Interviewer: The target is histidyl-tRNA synthetase, with this sequence: MKYRRLTKEQLEELHPEFINFLATQSITADEWDNLKKEKPEVAEEEIDVFSDLIWEGVLSKVEYLENISERHMHLFHLTEKEMKLLSVKIMNPEIDLRTEVGFGWFKRNYQSDFVEYLTASKAYGEDKNVDKFEIIKQGAVITKGELYQWFEQIVEH

The starting minibinder is: MSEEQRRIVADFMDPPLFRRWFSSPTAVARRVRLPPATEEDEREFAEVLRRLGLFGSNGYFDR

The predicted pose of the binder on its target:
């Protein structure tokens, strides 16, 4: 498989889509229940194919990713041409950005010498969606990009 | 990647995601300083943080 199998929760949320997927292969709901029981390895393959289709669709639409740790914030903009990054490093060891208190400190201190900034970019490889997925595998999450866009606006001026 | 760029990246090397990002030969990086924020910038920042709802994490398939 190309990406990752969907979780049980994700499959439950996408149950109508999965049923439609099975229908494209002439598999009814009753046939699916029987397939799961009698040929579980084939059923797992169907879930893997469906999972990769869902991931392809999601990844093609992803524009922004975020990875926030205790003292780093990595904000990604996945443009048509290239991948851009705005990275934040907190020099205060008492801060954990993943807490309300820590992020409150960041709001008040983002202009201080305790916060360092880096911008970066790189080209996509052969498959843009694989490159996007690799960032997600490392713990980044899909966002609307509001933080990146705000920082980009002020860095550009 | 130039020696200056490698130095800059080394200062940011902690976490592993950052290291994998910069293994690419096309990667470039520079340190930046934020210009002074205007009052409008500060209000916009506060509004962005309000909309994000206190810093909670999101799921993978947040469309």
């Amino acid at each position: 498989m190309k990406y990752r199998r969907l979780t049980k929760e994700q499959l439950e949320e996408l149950h109508p889509e999965f049923i439609n997927f099975l229908a494209t292969q002439s598999i009814t709901a009753d046939e699916w229940d029987n397939l799961k029981k009698e040929k579980p390895e084939v059923a797992e393959e169907e879930i893997d194919v469906f999972s990769d289709l869902i991931w392809e669709g999601v990844l093609s639409k992803v524009e922004y990713l975020e990875n926030i740790s205790e003292r780093h914030m990595h904000l990604f903009h996945l443009t048509e041409k290239e991948m851009k990054l705005l990275s934040v490093k907190i020099m205060n060891p008492e801060i954990d950005l993943r807490t309300e208190v820590g992020f409150g400190w960041f709001k008040r201190n983002y202009q201080s010498d305790f916060v360092e900034y880096l911008t970066a970019s790189k080209a996509y490889g052969e498959d843009k969606n694989v490159d996007k997925f690799e960032i997600i595998k490392q713990g980044a999450v899909i966002t609307k990009g509001e933080l990146y866009q705000w920082f980009e606006q002020i860095v550009e001026h | 990647m130039s020696e200056e760029q490698r130095r800059i990246v080394a200062d940011f090397m902690d976490p592993p995601l950052f290291r994998r990002w910069f293994s690419s030969p096309t990667a470039v990086a520079r340190r930046v300083r934020l210009p002074p924020a205007t009052e409008e910038d500060e209000r916009e920042f506060a509004e962005v943080l309000r909309r994000l709802g206190l810093f909670g994490s999101n799921g993978y398939f947040d469309r």

Designer: Every structure and binding outcome here is computed, not measured.

Interviewer: The first step changes binder arginine 51 to leucine. How does it stack up against the start?

Designer: Roughly level in predicted binding. Arg51, in the binder's third helix, forms a salt bridge with target Glu146, while leucine finds no lasting partner. The bridge seems dispensable, and the start remains the working design.

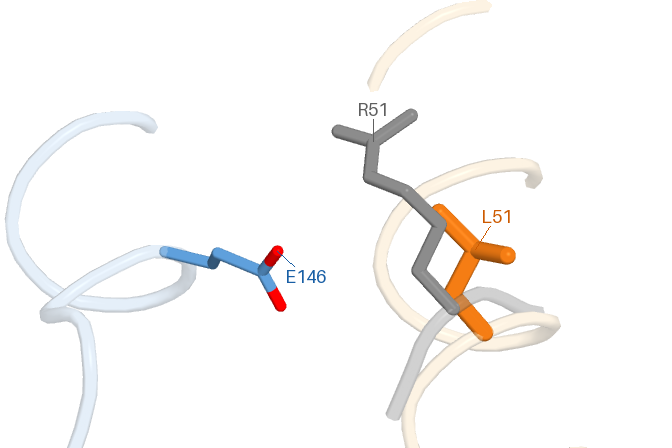
Arginine 51 to leucine near target Glu146, with the old side chain gray, the new one orange and the target blue. Dashes in these pictures mark polar contacts in a single prediction; the text goes by what most predictions agree on, which may be fewer bonds.

Interviewer: Is proline 35 to arginine a gain or a loss?

Designer: A predicted gain, and it carries forward. Like proline, this loop arginine touches target Ile154 and makes a backbone hydrogen bond to Gln111. It adds hydrogen bonds to target Gln153 and the Ile154 backbone, and lies against Glu156. Its longer reach and backbone NH, which proline lacks, probably fasten the loop better.

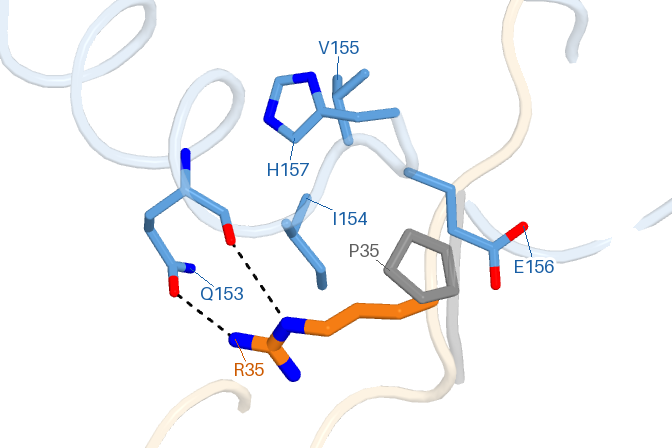
Proline 35 to arginine, with target Gln153, Ile154 and Glu156.

Interviewer: If built, would proline 36 to serine beat the working design?

Designer: Probably not; they are predicted to be even. Either loop residue only grazes target Gln111, so little seems at stake. Proline stays.

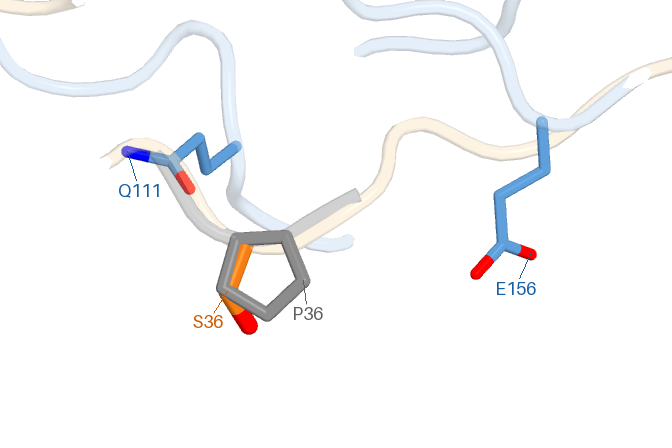
Proline 36 to serine, with target Gln111 and Glu156.

Interviewer: Do arginine 30 to lysine and leucine 49 to glutamine together strengthen or weaken the complex?

Designer: Neither, in the model, so both are set aside. Binder strand position 30 pairs with target Thr119 through the backbone, which lysine preserves. In the third helix, glutamine turns leucine's packing against target Lys107 into a hydrogen bond and also touches Phe103.

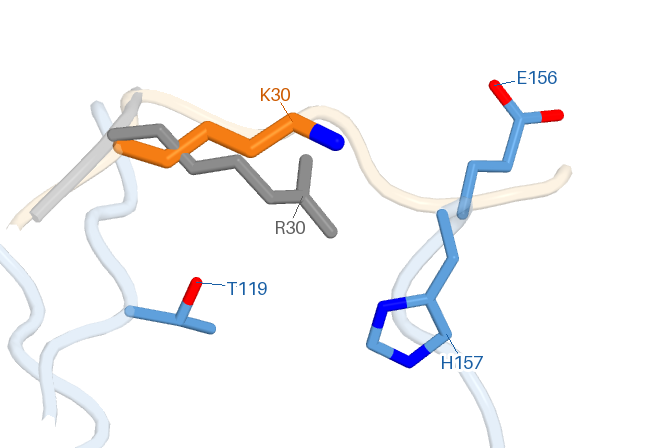
Arginine 30 to lysine, with target Thr119, Glu156 and His157.

Interviewer: Does binding improve with methionine 13 to serine plus valine 32 to lysine?

Designer: No, predicted binding is on a par, and neither is kept. Serine gives up methionine's contacts from the first helix to target His74 and Leu85. Lysine keeps the strand's backbone bond to target Tyr117 and most of valine's packing, perhaps through its long hydrocarbon stem.

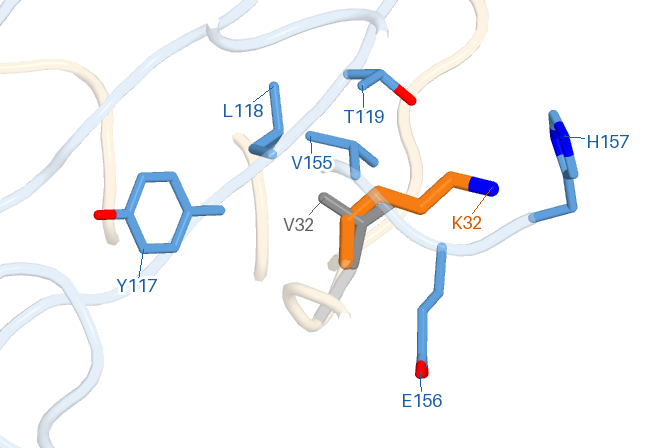
Valine 32 to lysine, with target Tyr117, Thr119 and Val155.

Interviewer: How does tyrosine 60 to asparagine compare with the working design?

Designer: About level, by prediction. This loop tyrosine merely brushes target Ile142, and asparagine brushes target Ile142 and Arg4. The position looks peripheral, and tyrosine remains.

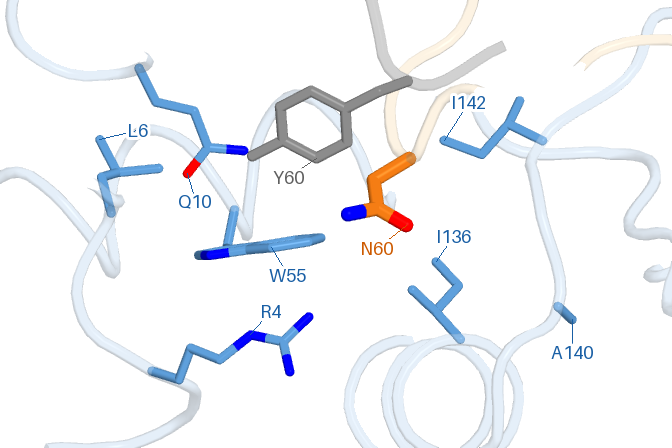
Tyrosine 60 to asparagine, with target Arg4 and Ile142.

Interviewer: Is phenylalanine 18 to glycine a gain or a loss?

Designer: Seemingly a wash, in the model. The second helix loses a ring lying against target Asn67, His74 and Phe76. Neighboring binder Leu17 picks up the latter two, which may compensate. Phenylalanine stays.

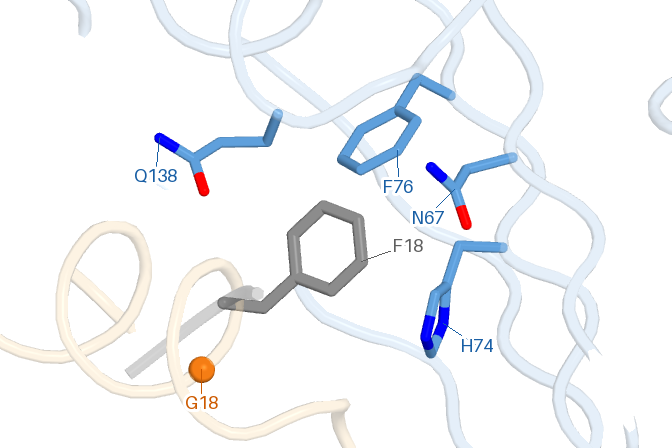
Phenylalanine 18 to glycine, with target Asn67, His74 and Phe76.

Interviewer: Would arginine 33 to methionine outdo the working design?

Designer: Probably not; the prediction is a tie, so arginine remains. This loop position bonds to target Glu156 backbone to backbone, which either residue can do.

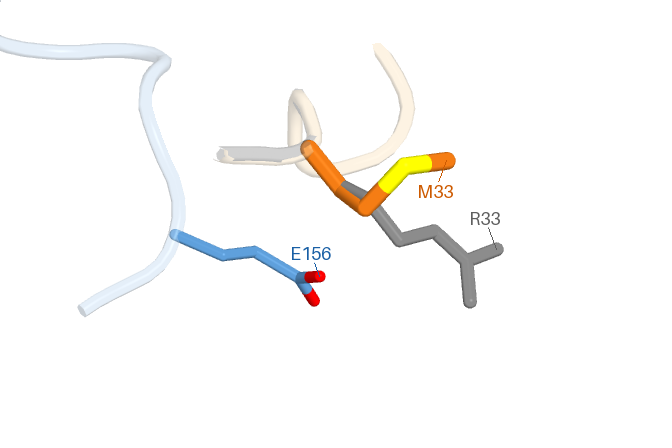
Arginine 33 to methionine, with target Glu156.

Interviewer: Do proline 15 to aspartate and phenylalanine 55 to aspartate strengthen or weaken the complex?

Designer: They strengthen it, by prediction, and both join the working design. Neither old loop residue holds a steady contact. Asp15 now sits against target His72 and His74, hydrogen bonding to the latter, while Asp55 only skims target Glu100. Binder Asp14 also gains a salt bridge to target Lys89. Carboxylates plausibly suit that histidine and lysine patch, but the replacements come together, so neither gets sole credit.

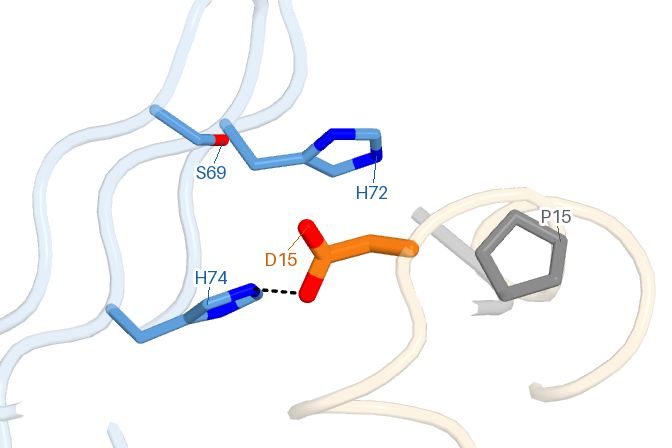
Proline 15 to aspartate near target His72 and His74, with the old binder laid onto the new pose.

Interviewer: Does aspartate 14 to tyrosine improve binding?

Designer: No, computed binding is comparable. The loop loses its hydrogen bond to target His72 and salt bridge to Lys89, and tyrosine makes nothing lasting in return. Those links appear nonessential, though aspartate stays.

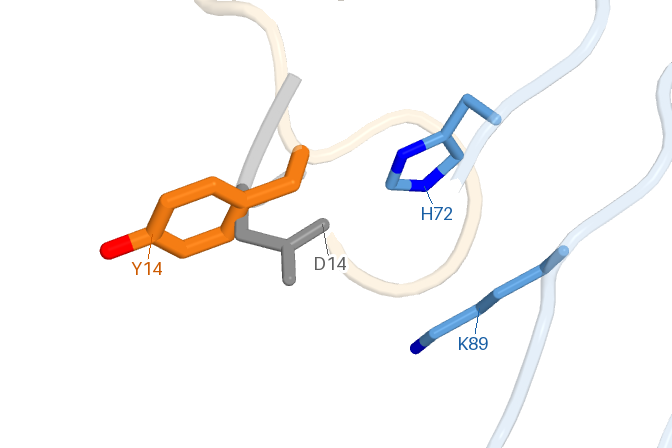
Aspartate 14 to tyrosine, with target His72 and Lys89.

Interviewer: Where does phenylalanine 45 to leucine stand?

Designer: Roughly level in the predictions, and it is not kept. From the third helix, phenylalanine meets target Lys107, Tyr110, Trp150 and Phe151. Leucine retains Tyr110 and Trp150, so a smaller hydrophobic group may suffice on this aromatic patch.

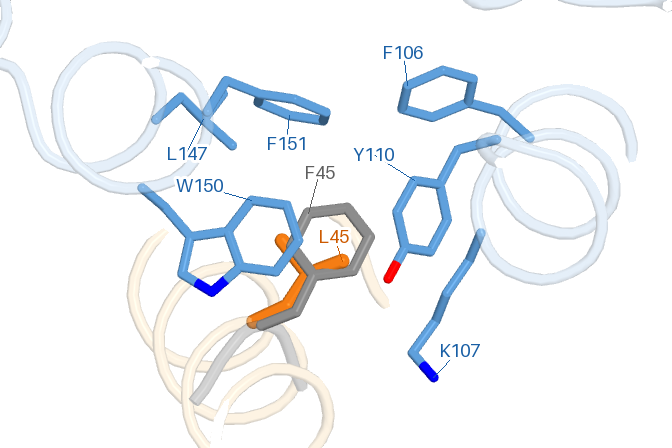
Phenylalanine 45 to leucine, with target Lys107, Tyr110, Trp150 and Phe151.

Interviewer: The next step pairs aspartate 14 to leucine with alanine 27 to glutamine. Gain or loss?

Designer: Neither, as modelled, so the working design stands. Leucine drops the polar links to target His72 and Lys89. In the loop before the strand, glutamine rests against target Lys122 as alanine does, although binder Thr26 lets go of target Ala123.

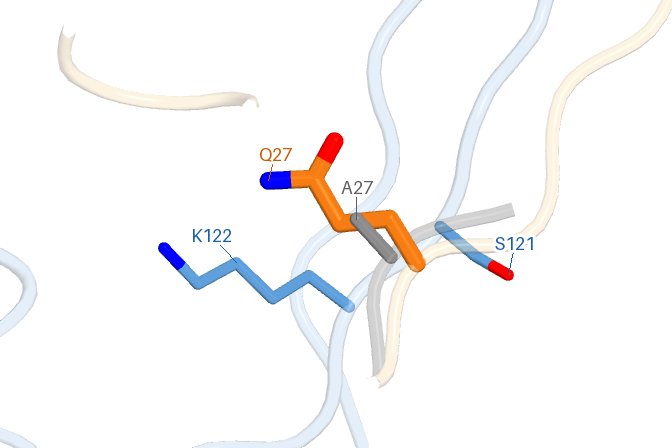
Alanine 27 to glutamine, with target Ser121 and Lys122.

Interviewer: If built, would aspartate 15 to tyrosine bind better?

Designer: Probably not; they are expected to be even. Tyrosine leaves target His72 and His74 and only grazes Asn67 and Gln138. Aspartate stays, but this cautions against attributing the earlier paired gain to its hydrogen bond.

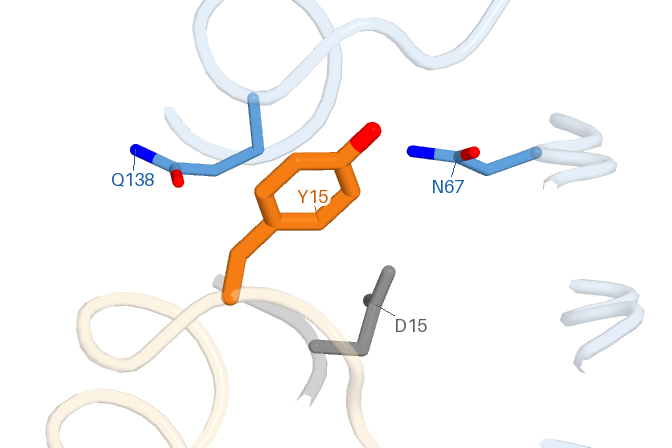
Aspartate 15 to tyrosine near target Asn67 and Gln138, with the old binder laid onto the new pose.

Interviewer: Does phenylalanine 12 to valine strengthen or weaken the complex?

Designer: Neither, by prediction. The ring, in the first helix, covers target Ser87, Lys89, Tyr117 and Leu118, whereas valine makes only a backbone hydrogen bond to Lys89. Binder Met13 takes over much of that surface, possibly making up the difference. Phenylalanine remains.

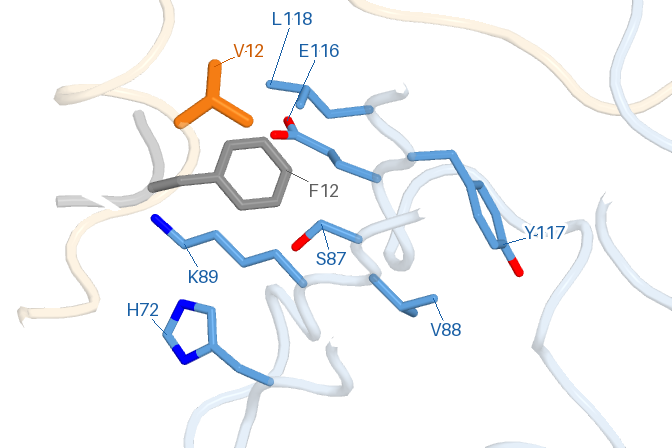
Phenylalanine 12 to valine, with target Ser87, Lys89, Tyr117 and Leu118.

Interviewer: Is binding improved by leucine 17 to serine?

Designer: No, it is modelled as on a par. Leucine reaches from the second helix to target Asn67, His74, Phe76 and Gln138, and serine keeps only Gln138. New contacts from binder Phe12, Met13 and Phe18 may offset that. Leucine stays.

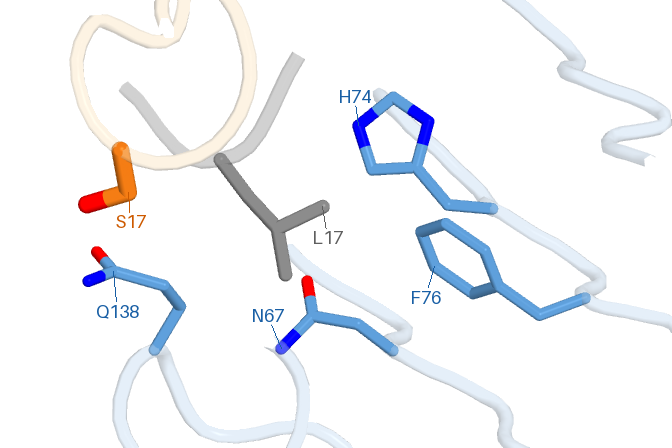
Leucine 17 to serine, with target Asn67, His74, Phe76 and Gln138.

Interviewer: How does valine 32 to leucine with leucine 52 to arginine stack up?

Designer: Far behind in predicted binding, so both are dropped. In the working design, Val32 nestles among target Tyr117, Leu118, Thr119 and Val155, and Leu52 in the third helix touches target Leu147. The variant cannot be placed reliably on the target, and this step alone cannot say which replacement is responsible.

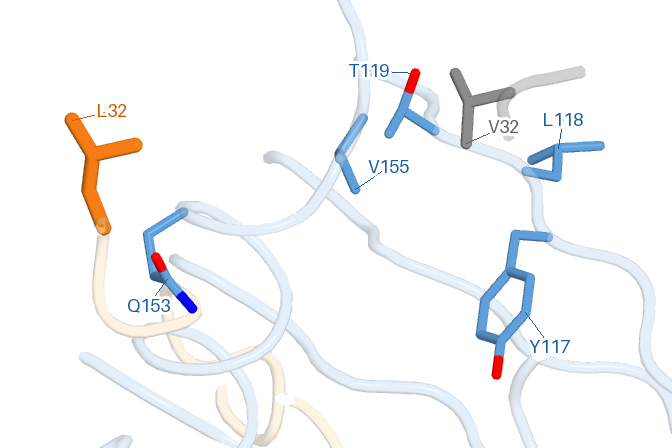
Valine 32 to leucine near target Tyr117, Thr119 and Val155, with the variant laid onto the earlier design's pose.

Interviewer: Is phenylalanine 12 to aspartate a gain or a loss?

Designer: Seemingly neither, in the model. Aspartate trades the ring's broad packing for a salt bridge with target Lys89, so charge pairing may repay some of the loss. Phenylalanine is retained.

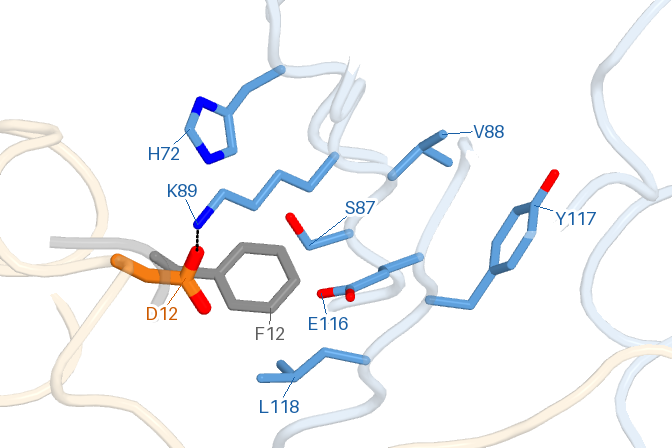
Phenylalanine 12 to aspartate, with target Ser87, Lys89, Tyr117 and Leu118.

Interviewer: Would valine 32 to leucine alone beat the working design?

Designer: No, it is predicted to fall far short, and valine stays. Valine's strand pairing and packing again give way to no trustworthy bound arrangement. This replacement is enough to account for the paired loss, leaving the effect of arginine at binder position 52 unknown.

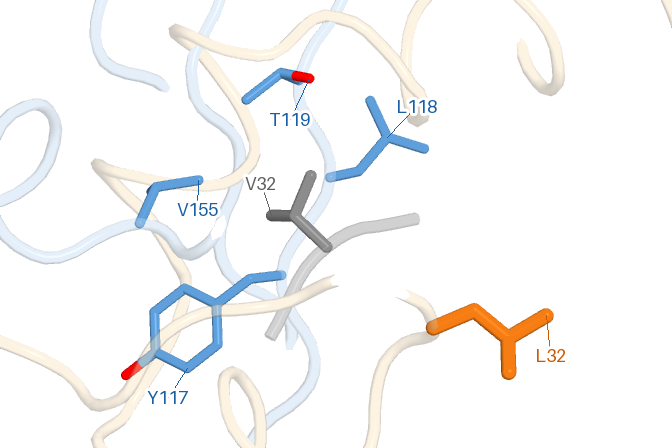
Valine 32 to leucine near target Tyr117, Leu118, Thr119 and Val155, with the variant laid onto the earlier design's pose.

Interviewer: Does valine 32 to histidine strengthen or weaken the complex?

Designer: It greatly strengthens the predicted complex and carries forward. Histidine keeps the backbone bond to target Tyr117 and the packing against Leu118, Thr119 and Val155. It also reaches target His157 and hydrogen bonds to Thr119 and the Glu156 backbone. Since lysine is tolerated here, size alone cannot explain leucine's result. My inference is that this partly polar site accepts compact valine or flexible lysine, rewards a flat ring that hydrogen bonds, and fits leucine's forked tip poorly.

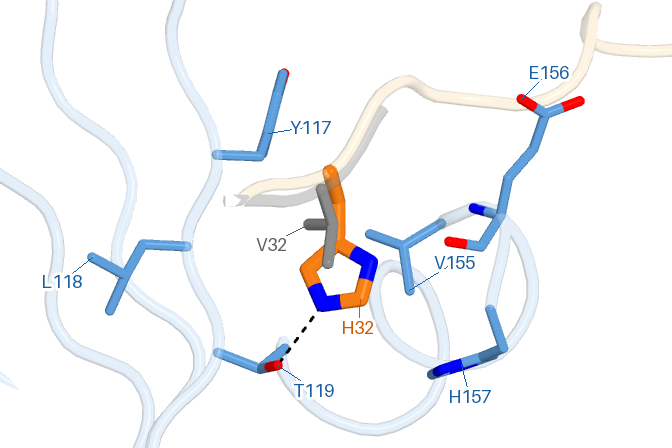
Valine 32 to histidine, with target Tyr117, Thr119, Val155, Glu156 and His157.

Interviewer: Which design ranks best overall?

Designer: The one combining Asp15, His32, Arg35 and Asp55, predicted to bind far better than the start: MSEEQRRIVADFMDDPLFRRWFSSPTAVARRHRLRPATEEDEREFAEVLRRLGLDGSNGYFDR

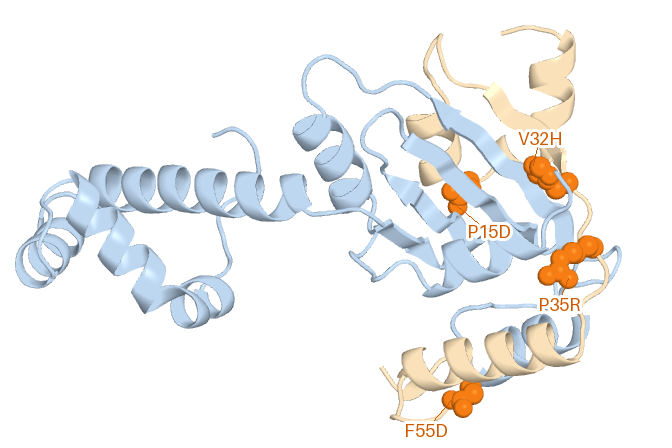
The final complex, with the target pale blue, the binder pale orange and side chains differing from the start as orange spheres.

Interviewer: What does this target want from a binder?

Designer: The predictions favor a binder strand, positions 28 to 32, paired with the backbones of target Ser121, Thr119 and Tyr117, then a loop following target Gln153 to Glu156. The clearest preferences lie here: histidine at binder position 32 and arginine at 35, each combining packing with hydrogen bonds. Aspartates at binder positions 15 and 55 are favored as a pair.

Hydrophobic groups flank that strand. Binder Phe12, Leu17, Phe18 and Trp21 cover the target surface around Phe76, Leu85 and Leu118, while binder Phe45 meets target Tyr110 and Trp150. Binder positions 12, 17, 18 and 45 each tolerate a smaller residue, though perhaps not all at once, and Trp21 is never varied. The salt bridges from binder positions 14 and 51 look optional. The replacement the predictions clearly warn against is leucine at binder position 32, however conservative it seems.